# Single-residue swaps in a nanobody against a dioxygenase ferredoxin subunit

The target was the benzene/toluene dioxygenase ferredoxin subunit from Nevskiaceae.

Target sequence: MGQRIHACNVQELADGEKRVVANAPLALAVCRVKDEWFAFENNCTHEDFPLTEGAVDGTEIECALHGARFCLRTGEIRAVPASCPIRVFPVHVNGDAVYVELP

Starting nanobody (VHH), numbered sequentially along the chain: QVQLVESGGGVVQPGRSLRLSCAASGFTYSPVSMGWYRQAPGKQRELVASIYIKSSYINYADSVKGRFTISRDNSKNTMYLQMNSLKPEDTAVYYCAKTVRDSDGYLLGYWGQGTQVTVSS

Predicted structure:
């Protein structure tokens, strides 16, 4: 059975902004791209570095350390040096509340 | 069984220091990151400081930069938070957290039980 974590409210993040999800102990983050919301492990799989320090570009996120890129929808690698995808998680927006579903 | 145990909290006057410890035991999976979070009554929990193990990257909340220092002692499996120049606004329960990667590549996260820090005159 999954677990649903309240990550933030909709008006807390503008387009392109990211936030660490502090309600969970694992390295987890959310970001907003226009009207879409994405939840992902806040960890670049190349060197275990926080992705929230990087840049969102469209529906991709780039790690600030060595430029690895990942798809926010699927977690799949979009640029080297990463060799493993990141985990992504379903997001549910209910009214003003943004929830992340964890397994 | 895995366990995170915080210690070092207490009541102190403004301007004083405290050092929190987080002893980790029972972990067999590869560590990814460790961190300190805090929650004051009626407020949202917030990240205070984190360290990513492989990169050695350390992140601090803006409100504590220059005053707090996160560190770890690998030989004792312990993480520390040195809190200098404490302010009443630092009053909160402080939680240790650890993220690990299991053998299938999944991230797992764990909380400690928390330790109270109270800064008051």
């Amino acid at each position: 059975m999954g677990q649903r974590i309240h990550a933030c409210n909709v008006q807390e993040l503008a387009d392109g902004e990211k936030r660490v999800v502090a309600n969970a102990p694992l390295a987890l983050a959310v970001c907003r791209v226009k009207d879409e919301w994405f939840a992902f492990e806040n960890n670049c799989t190349h060197e275990d570095f926080p992705l929230t320090e990087g840049a969102v570009d469209g529906t991709e996120i780039e790690c600030a350390l060595h430029g690895a890129r990942f798809c926010l929808r699927t977690g799949e690698i979009r640029a080297v040096p990463a060799s493993c995808p990141i985990r992504v998680f379903p997001v549910h927006v209910n009214g003003d509340a943004v929830y992340v579903e964890l397994p | 069984q895995v366990q995170l145990v915080e210690s070092g909290g207490g009541v102190v006057q403004p301007g004083r220091s405290l050092r929190l410890s987080c002893a980790a035991s029972g972990f067999t999976y590869s560590p990814v990151s460790m961190g300190w979070y805090r929650q004051a009554p009626g407020k949202q929990r917030e990240l205070v400081a984190s360290i990513y193990i492989k990169s050695s990257y350390i992140n601090y909340a803006d409100s504590v930069k220059g005053r707090f220092t996160i560190s770890r002692d690998n030989s004792k499996n312990t993480m520390y938070l040195q809190m200098n120049s404490l302010k009443p606004e630092d009053t909160a329960v402080y939680y240790c957290a650890k993220t690990v990667r299991d053998s299938d590549g999944y991230l797992l996260g764990y909380w400690g039980q928390g330790t109270q820090v109270t800064v008051s005159s």

All structures and binding outcomes described here were predicted by computer, and none was measured.

1. The first candidate changed Lys54 to Arg in CDR2 of the binder. The starting design had no reliable pose on the target, so the lysine had no assignable contacts. The candidate ranked lower, and the starting design remained the current lead. The arginine version could not be placed either, leaving the result without a structural explanation.

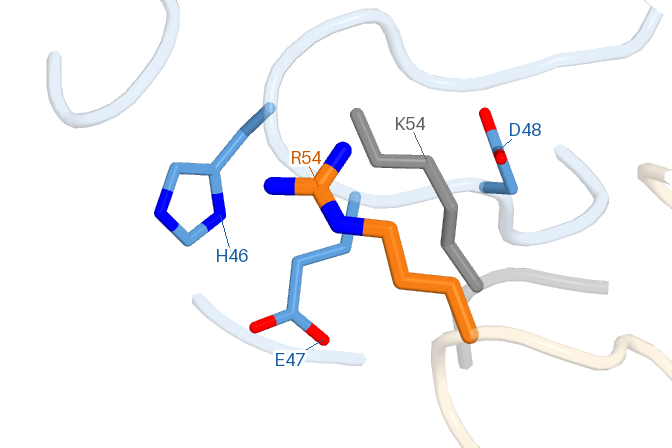
Lys54 to Arg, with the old side chain in gray, the new one in orange, and target His46, Glu47 and Asp48 in blue. Each close-up shows one of several predicted models, with close polar atoms joined by dashes; the discussion ignores those that don't recur across predictions.

2. In CDR3, Gly109 to Asp replaced a residue whose contacts were likewise unknown. Predicted binding was weaker. The pose remained uncertain, so the loss could not be traced to either the added charge or the reduced backbone freedom.

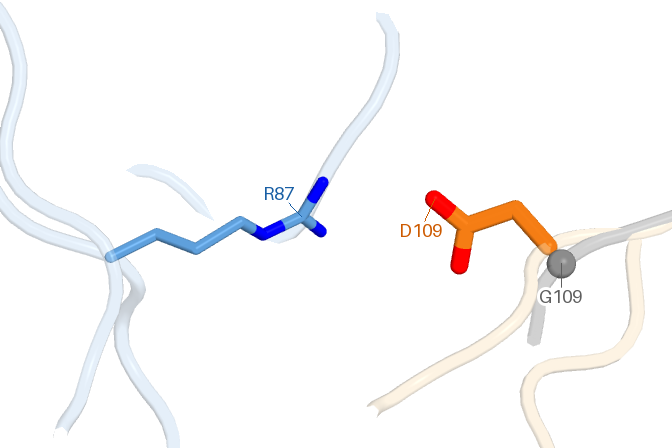
Gly109 to Asp with target Arg87, the old binder superimposed on the new pose.

3. Lys98 to Arg exchanged one positive side chain for another at the base of CDR3, again with no known contacts beforehand. The candidate ranked higher and became the current lead. The binder now had a defined pose, in which Arg98 only grazed target Pro25. So slight a contact hardly explained the gain, and the arginine may instead have supported the shape of the loop.

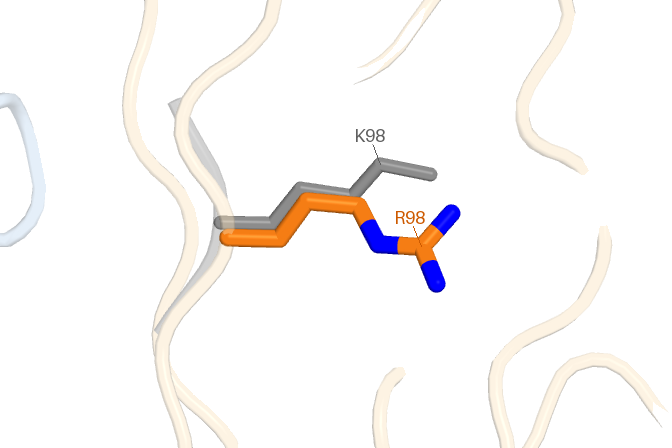
Lys98 to Arg, with no target residue near enough to be shown.

4. Leu107 to Arg altered a CDR3 residue that rested against target Glu41 and Asn43 and hydrogen-bonded to Glu41 through its backbone. The swap was predicted to be strongly deleterious, and the binder lost its defined pose. Although arginine could in principle pair with the glutamate, this site probably needed the compact, nonpolar shape of leucine.

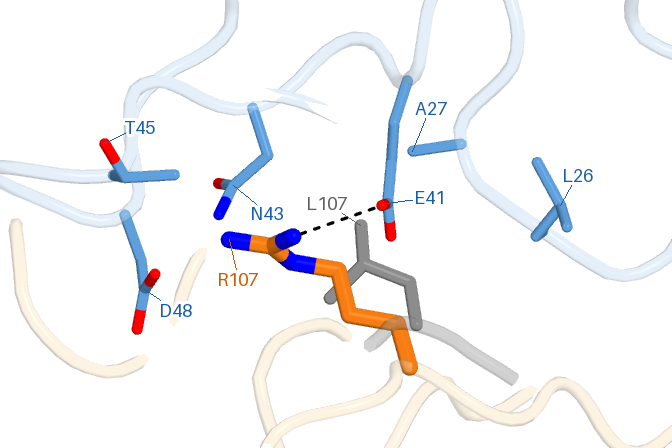
Leu107 to Arg among target residues including Ala27, Glu41 and Asn43.

5. Arg101 to Pro, also in CDR3, replaced a side chain that formed a salt bridge with target Asp48. Predicted binding was far weaker, and no dependable pose emerged. Proline has no charge and restricts the backbone, so the lost ion pair, a distorted loop or both could have been responsible.

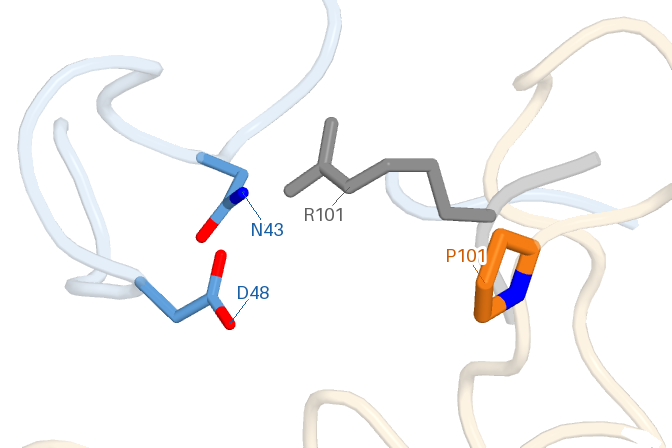
Arg101 to Pro beside target Asn43 and Asp48.

6. Gly109 to His added a ring where the binder had only brushed target Pro25 and Leu26. The swap was predicted to be neutral and was not kept. His109 lay against Leu26 and hydrogen-bonded to the backbone of target Ala24, while its own backbone paired with that of Pro25. Binder Leu107 gained a backbone bond to target Ala27, and binder Arg45 met target Ala22. These gains may have been offset as binder Lys54 and Trp111 lost their packing on target Asp48 and Pro25, respectively.

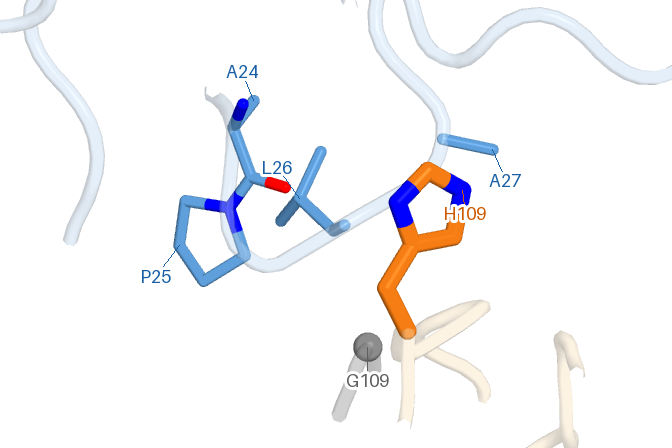
Gly109 to His along target Ala24, Pro25, Leu26 and Ala27.

7. Tyr110 to Gly removed a CDR3 aromatic ring that made only marginal contact with target Pro25. The candidate ranked far lower and could not be placed reliably. Direct contact did not account for so large an effect. The tyrosine may have braced CDR3, whereas glycine would have left it more flexible.

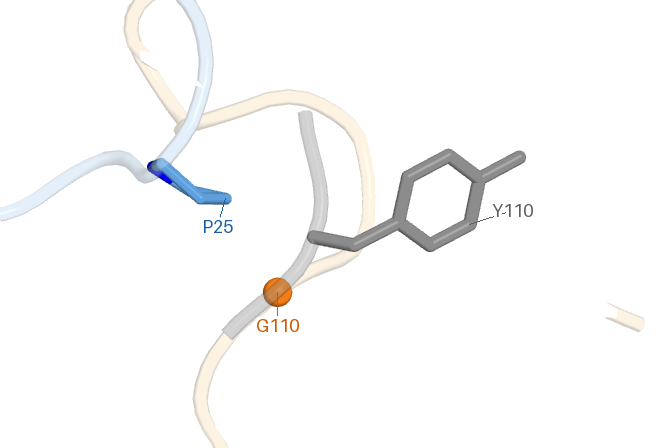
Tyr110 to Gly with target Pro25, the variant superimposed on the earlier design's pose.

8. Gly109 to Met put a long, nonpolar side chain in place of the glycine that skimmed target Pro25 and Leu26. The swap was predicted to boost binding greatly and joined Arg98 in the current lead. Met109 formed a backbone hydrogen bond with target Pro25 and packed across Pro25, Leu26 and Ala27. Elsewhere, the gains and losses seen with histidine recurred, and binder Asn59 also reached target Glu53. Because histidine had made the same backbone bonds without benefit, fuller coverage of this nonpolar target loop was the likelier source of the gain.

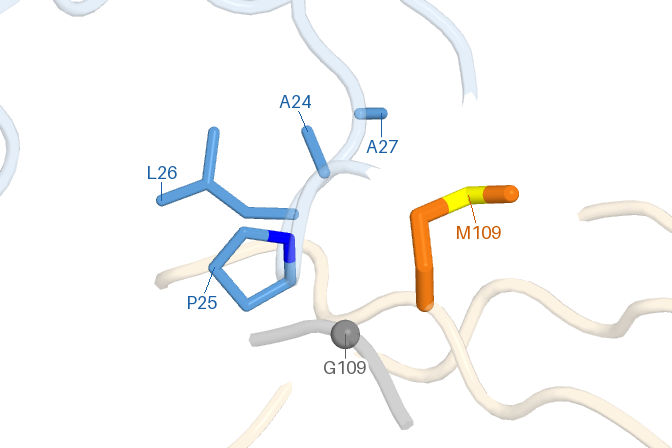
Gly109 to Met along target Ala24, Pro25, Leu26 and Ala27.

9. In CDR2, Ser55 to Tyr enlarged a residue that lightly touched target Glu47, Asp48, Phe49 and Leu65. The swap was expected to hurt binding. Tyr55 hydrogen-bonded to Glu47 and leaned on Glu47 and Leu65, and binder Lys54 gained a salt bridge to Glu47. However, binder Asn59 no longer packed against target Glu53, which suggested that fitting the ring had disturbed the neighboring interface.

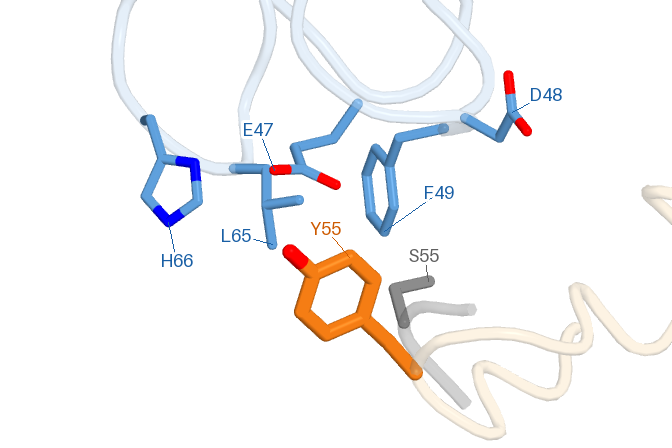
Ser55 to Tyr with target Glu47, Asp48, Phe49, Leu65 and His66.

10. Met109 to Ser shortened the side chain that covered target Pro25, Leu26 and Ala27. This candidate ranked far below the current lead. Ser109 kept the backbone bond to Pro25, still touched Pro25 and Leu26, and added hydrogen bonds to the backbone of Leu26 and Ala27. Its packing on Ala27 was lost, as was that of binder Asn59 on target Glu53. Extra polar bonds apparently could not replace nonpolar coverage, perhaps because they displaced similar bonds to water.

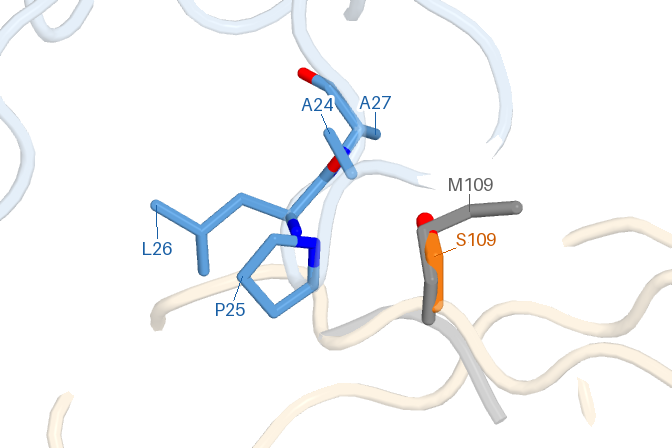
Met109 to Ser beside the target loop from Ala24 to Ala27.

11. Gly105 to Tyr introduced a large side chain where CDR3 had faint contact with target Glu41 and Arg87. Predicted binding weakened. Tyr105 hydrogen-bonded to Arg87 through its backbone, and binder Tyr106 settled against target Leu26. The new ring found no steady partner, and the loop may have needed the flexibility of glycine.

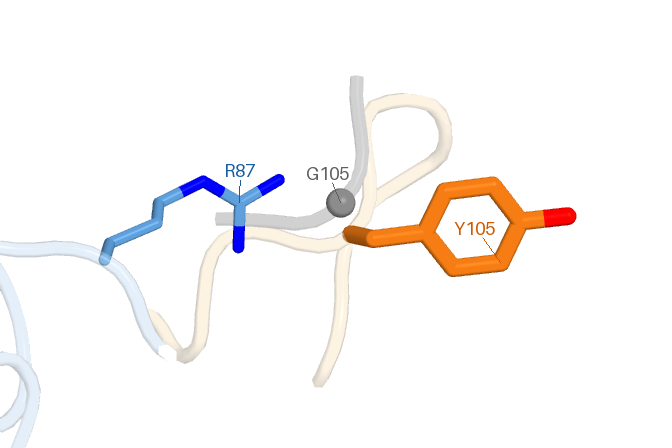
Gly105 to Tyr near target Arg87.

12. Tyr57 to Gly deleted a CDR2 side chain that lay against target Phe49, Pro50 and Glu53 and hydrogen-bonded to Glu53. The swap was predicted to diminish binding. Gly57 scarcely reached Phe49, and binder Asn59 lost a hydrogen bond to Glu53. A new bond from binder Ser55 to the backbone of target Asp48 seemingly did not make up for the missing aromatic surface and polar contacts.

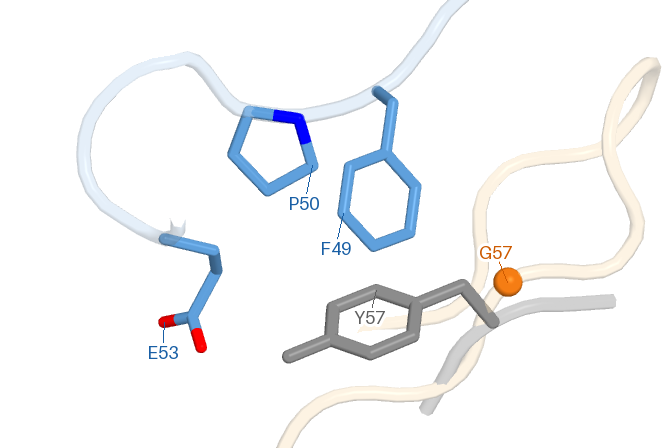
Tyr57 to Gly with target Phe49, Pro50 and Glu53.

13. Ser56 to Gly trimmed the adjacent CDR2 residue, which had no consistent contact with the target. The ranking was essentially unchanged, and serine was retained. Gly56 also stayed clear of the target, suggesting that the side chain contributed little.

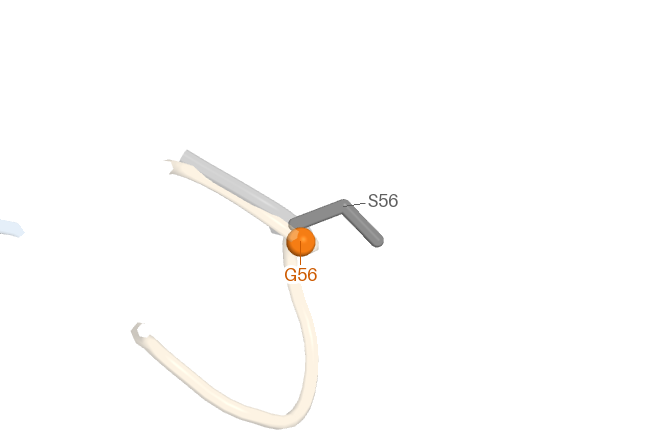
Ser56 to Gly, with no target residue within drawing distance.

14. Met109 to Glu placed a charged side chain of similar length where methionine spanned target Pro25, Leu26 and Ala27. The candidate ranked lower. Glu109 preserved the backbone bond to Pro25 but packed only against Leu26, which binder Tyr106 now also touched. A carboxylate was probably a poor match for this nonpolar stretch.

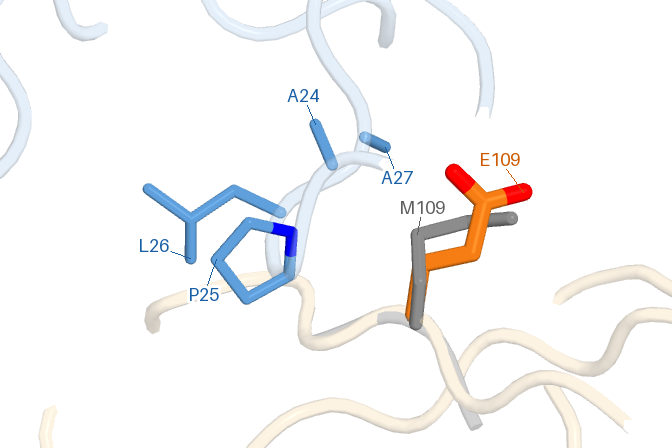
Met109 to Glu beside target Ala24, Pro25, Leu26 and Ala27.

15. Leu108 to Phe enlarged a CDR3 residue at the fringe of target Pro25 and Leu26. The swap was predicted to be deleterious. Binder Phe108 and Tyr106 both gained packing against Leu26, so the contacts did not explain the decline.

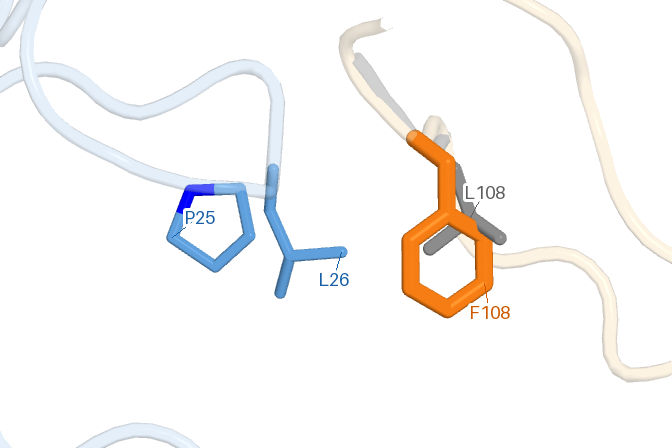
Leu108 to Phe near target Pro25 and Leu26.

16. Met109 to Tyr substituted an aromatic ring for the flexible chain lying on target Pro25, Leu26 and Ala27. Predicted binding was about the same, and methionine stayed in the current lead. Tyr109 reproduced both that packing and the backbone bond to Pro25, while binder Tyr106 gained contact with Leu26. Broad, largely nonpolar coverage of the loop therefore seemed to matter more than the exact side chain.

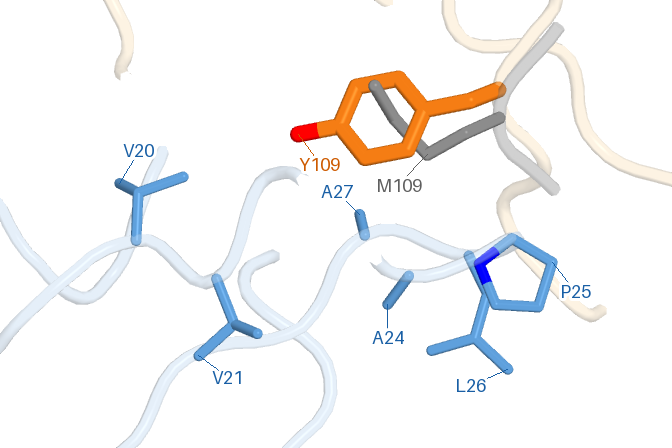
Met109 to Tyr with target Val20, Val21 and Ala24 to Ala27.

17. Lys54 to Arg recurred, now in a binder with a defined pose, where the lysine just reached target Asp48. This time the swap was predicted to be neutral, and it was not carried forward. Arg54 made similarly slight contact. Binder Ser55 gained a hydrogen bond to the Asp48 backbone while binder Arg101 lost its salt bridge to that residue, changes that may have canceled out.

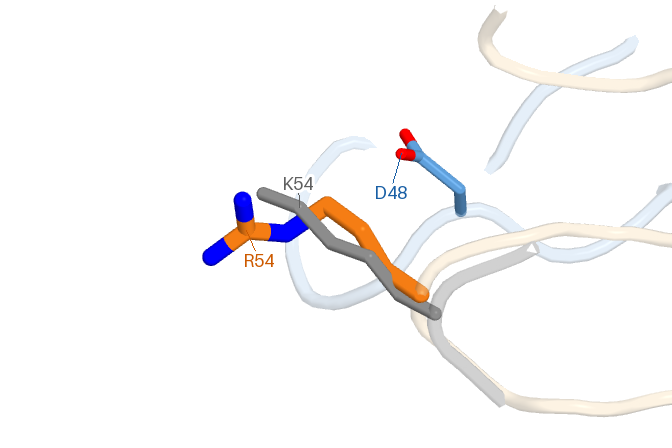
Lys54 to Arg near target Asp48.

18. Ser55 to Arg brought a positive charge to the position that loosely bordered target Glu47, Asp48, Phe49 and Leu65. The candidate ranked about level with the current lead, which was kept. Arg55 formed a salt bridge with Glu47, and binder Gln44 and Leu47 met target Arg19 and Glu53, respectively. Binder Tyr57 gained target Leu65 but gave up its packing on Pro50 and its bond to Glu53, and binder Tyr37 left target Ala22. The new ion pair thus appeared to be part of an even trade.

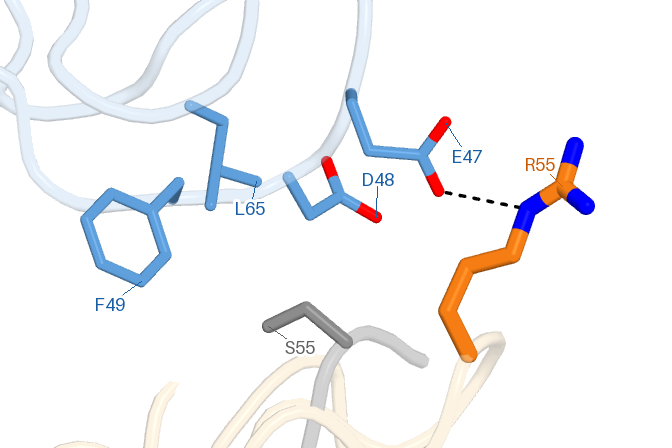
Ser55 to Arg with target Glu47, Asp48, Phe49 and Leu65.

19. Tyr52 to Leu reduced a CDR2 side chain that sat against target Asp48, Phe49 and Pro50. Predicted binding was stronger, and the candidate became the current lead. Leu52 retained contact with Asp48 and Phe49 as the pose shifted. In the binder's framework, Gln44 reached target Arg19, and Leu47 met target Phe49 and Glu53. Binder Tyr37 lost its packing on target Ala22, as did binder Tyr57 on Phe49 and Pro50. The smaller nonpolar residue may have let the binder seat more favorably around Phe49.

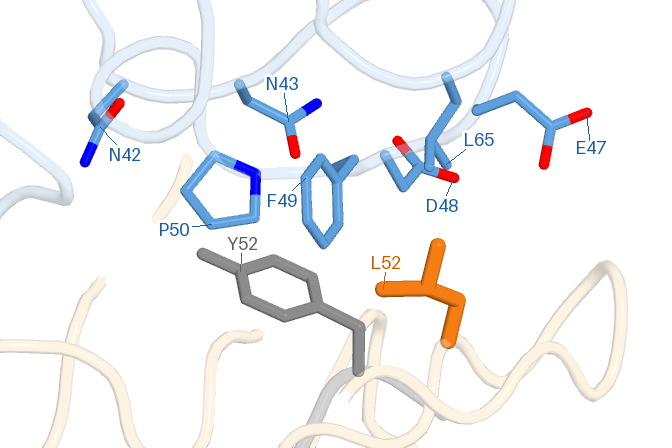
Tyr52 to Leu among target residues including Asp48, Phe49 and Pro50.

The best design overall combined Lys98 to Arg, Gly109 to Met and Tyr52 to Leu. It ranked far higher than the starting nanobody, and its interface was predicted with confidence.

Final sequence: QVQLVESGGGVVQPGRSLRLSCAASGFTYSPVSMGWYRQAPGKQRELVASILIKSSYINYADSVKGRFTISRDNSKNTMYLQMNSLKPEDTAVYYCARTVRDSDGYLLMYWGQGTQVTVSS

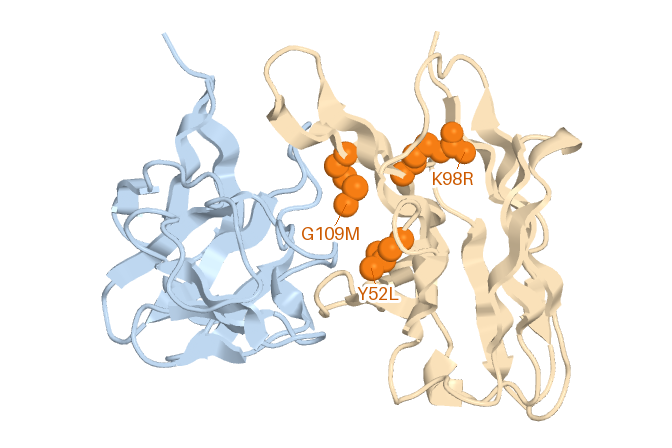
The whole final complex, with the target in pale blue, the binder in pale orange, and side chains that differ from the start as orange spheres.

## What the predictions favored

On the target's loop from Pro25 to Ala27, the predictions favored backbone pairing combined with nonpolar packing. Binder positions 107 and 109 supplied both. Position 109 did best with a large, mostly nonpolar side chain, methionine or tyrosine, and less well with glycine, serine, histidine or an acidic residue. Position 107 strongly favored leucine over arginine. Around them in the final model, binder Tyr106 covered target Leu26, Arg87 and Pro103, and framework Arg45 and Trp111 of the binder lay against target Ala22.

The target's acidic Glu41 and Asp48 appeared to call for a positive partner, provided by binder Arg101. Around target Phe49, the predictions favored moderately sized nonpolar residues, with leucine preferred to tyrosine at binder position 52 and framework Leu47 alongside. Binder Tyr57, which finished against target Leu65, fared better than glycine.

The predictions also favored Arg98, Gly105, Leu108 and Tyr110 in the binder, which hardly touched the target and may have shaped CDR3. They argued against proline at 101, glycine at 110, and the aromatic swaps tried at 55, 105 and 108. An added hydrogen bond or salt bridge was not by itself a sign of stronger predicted binding, particularly when existing packing was lost.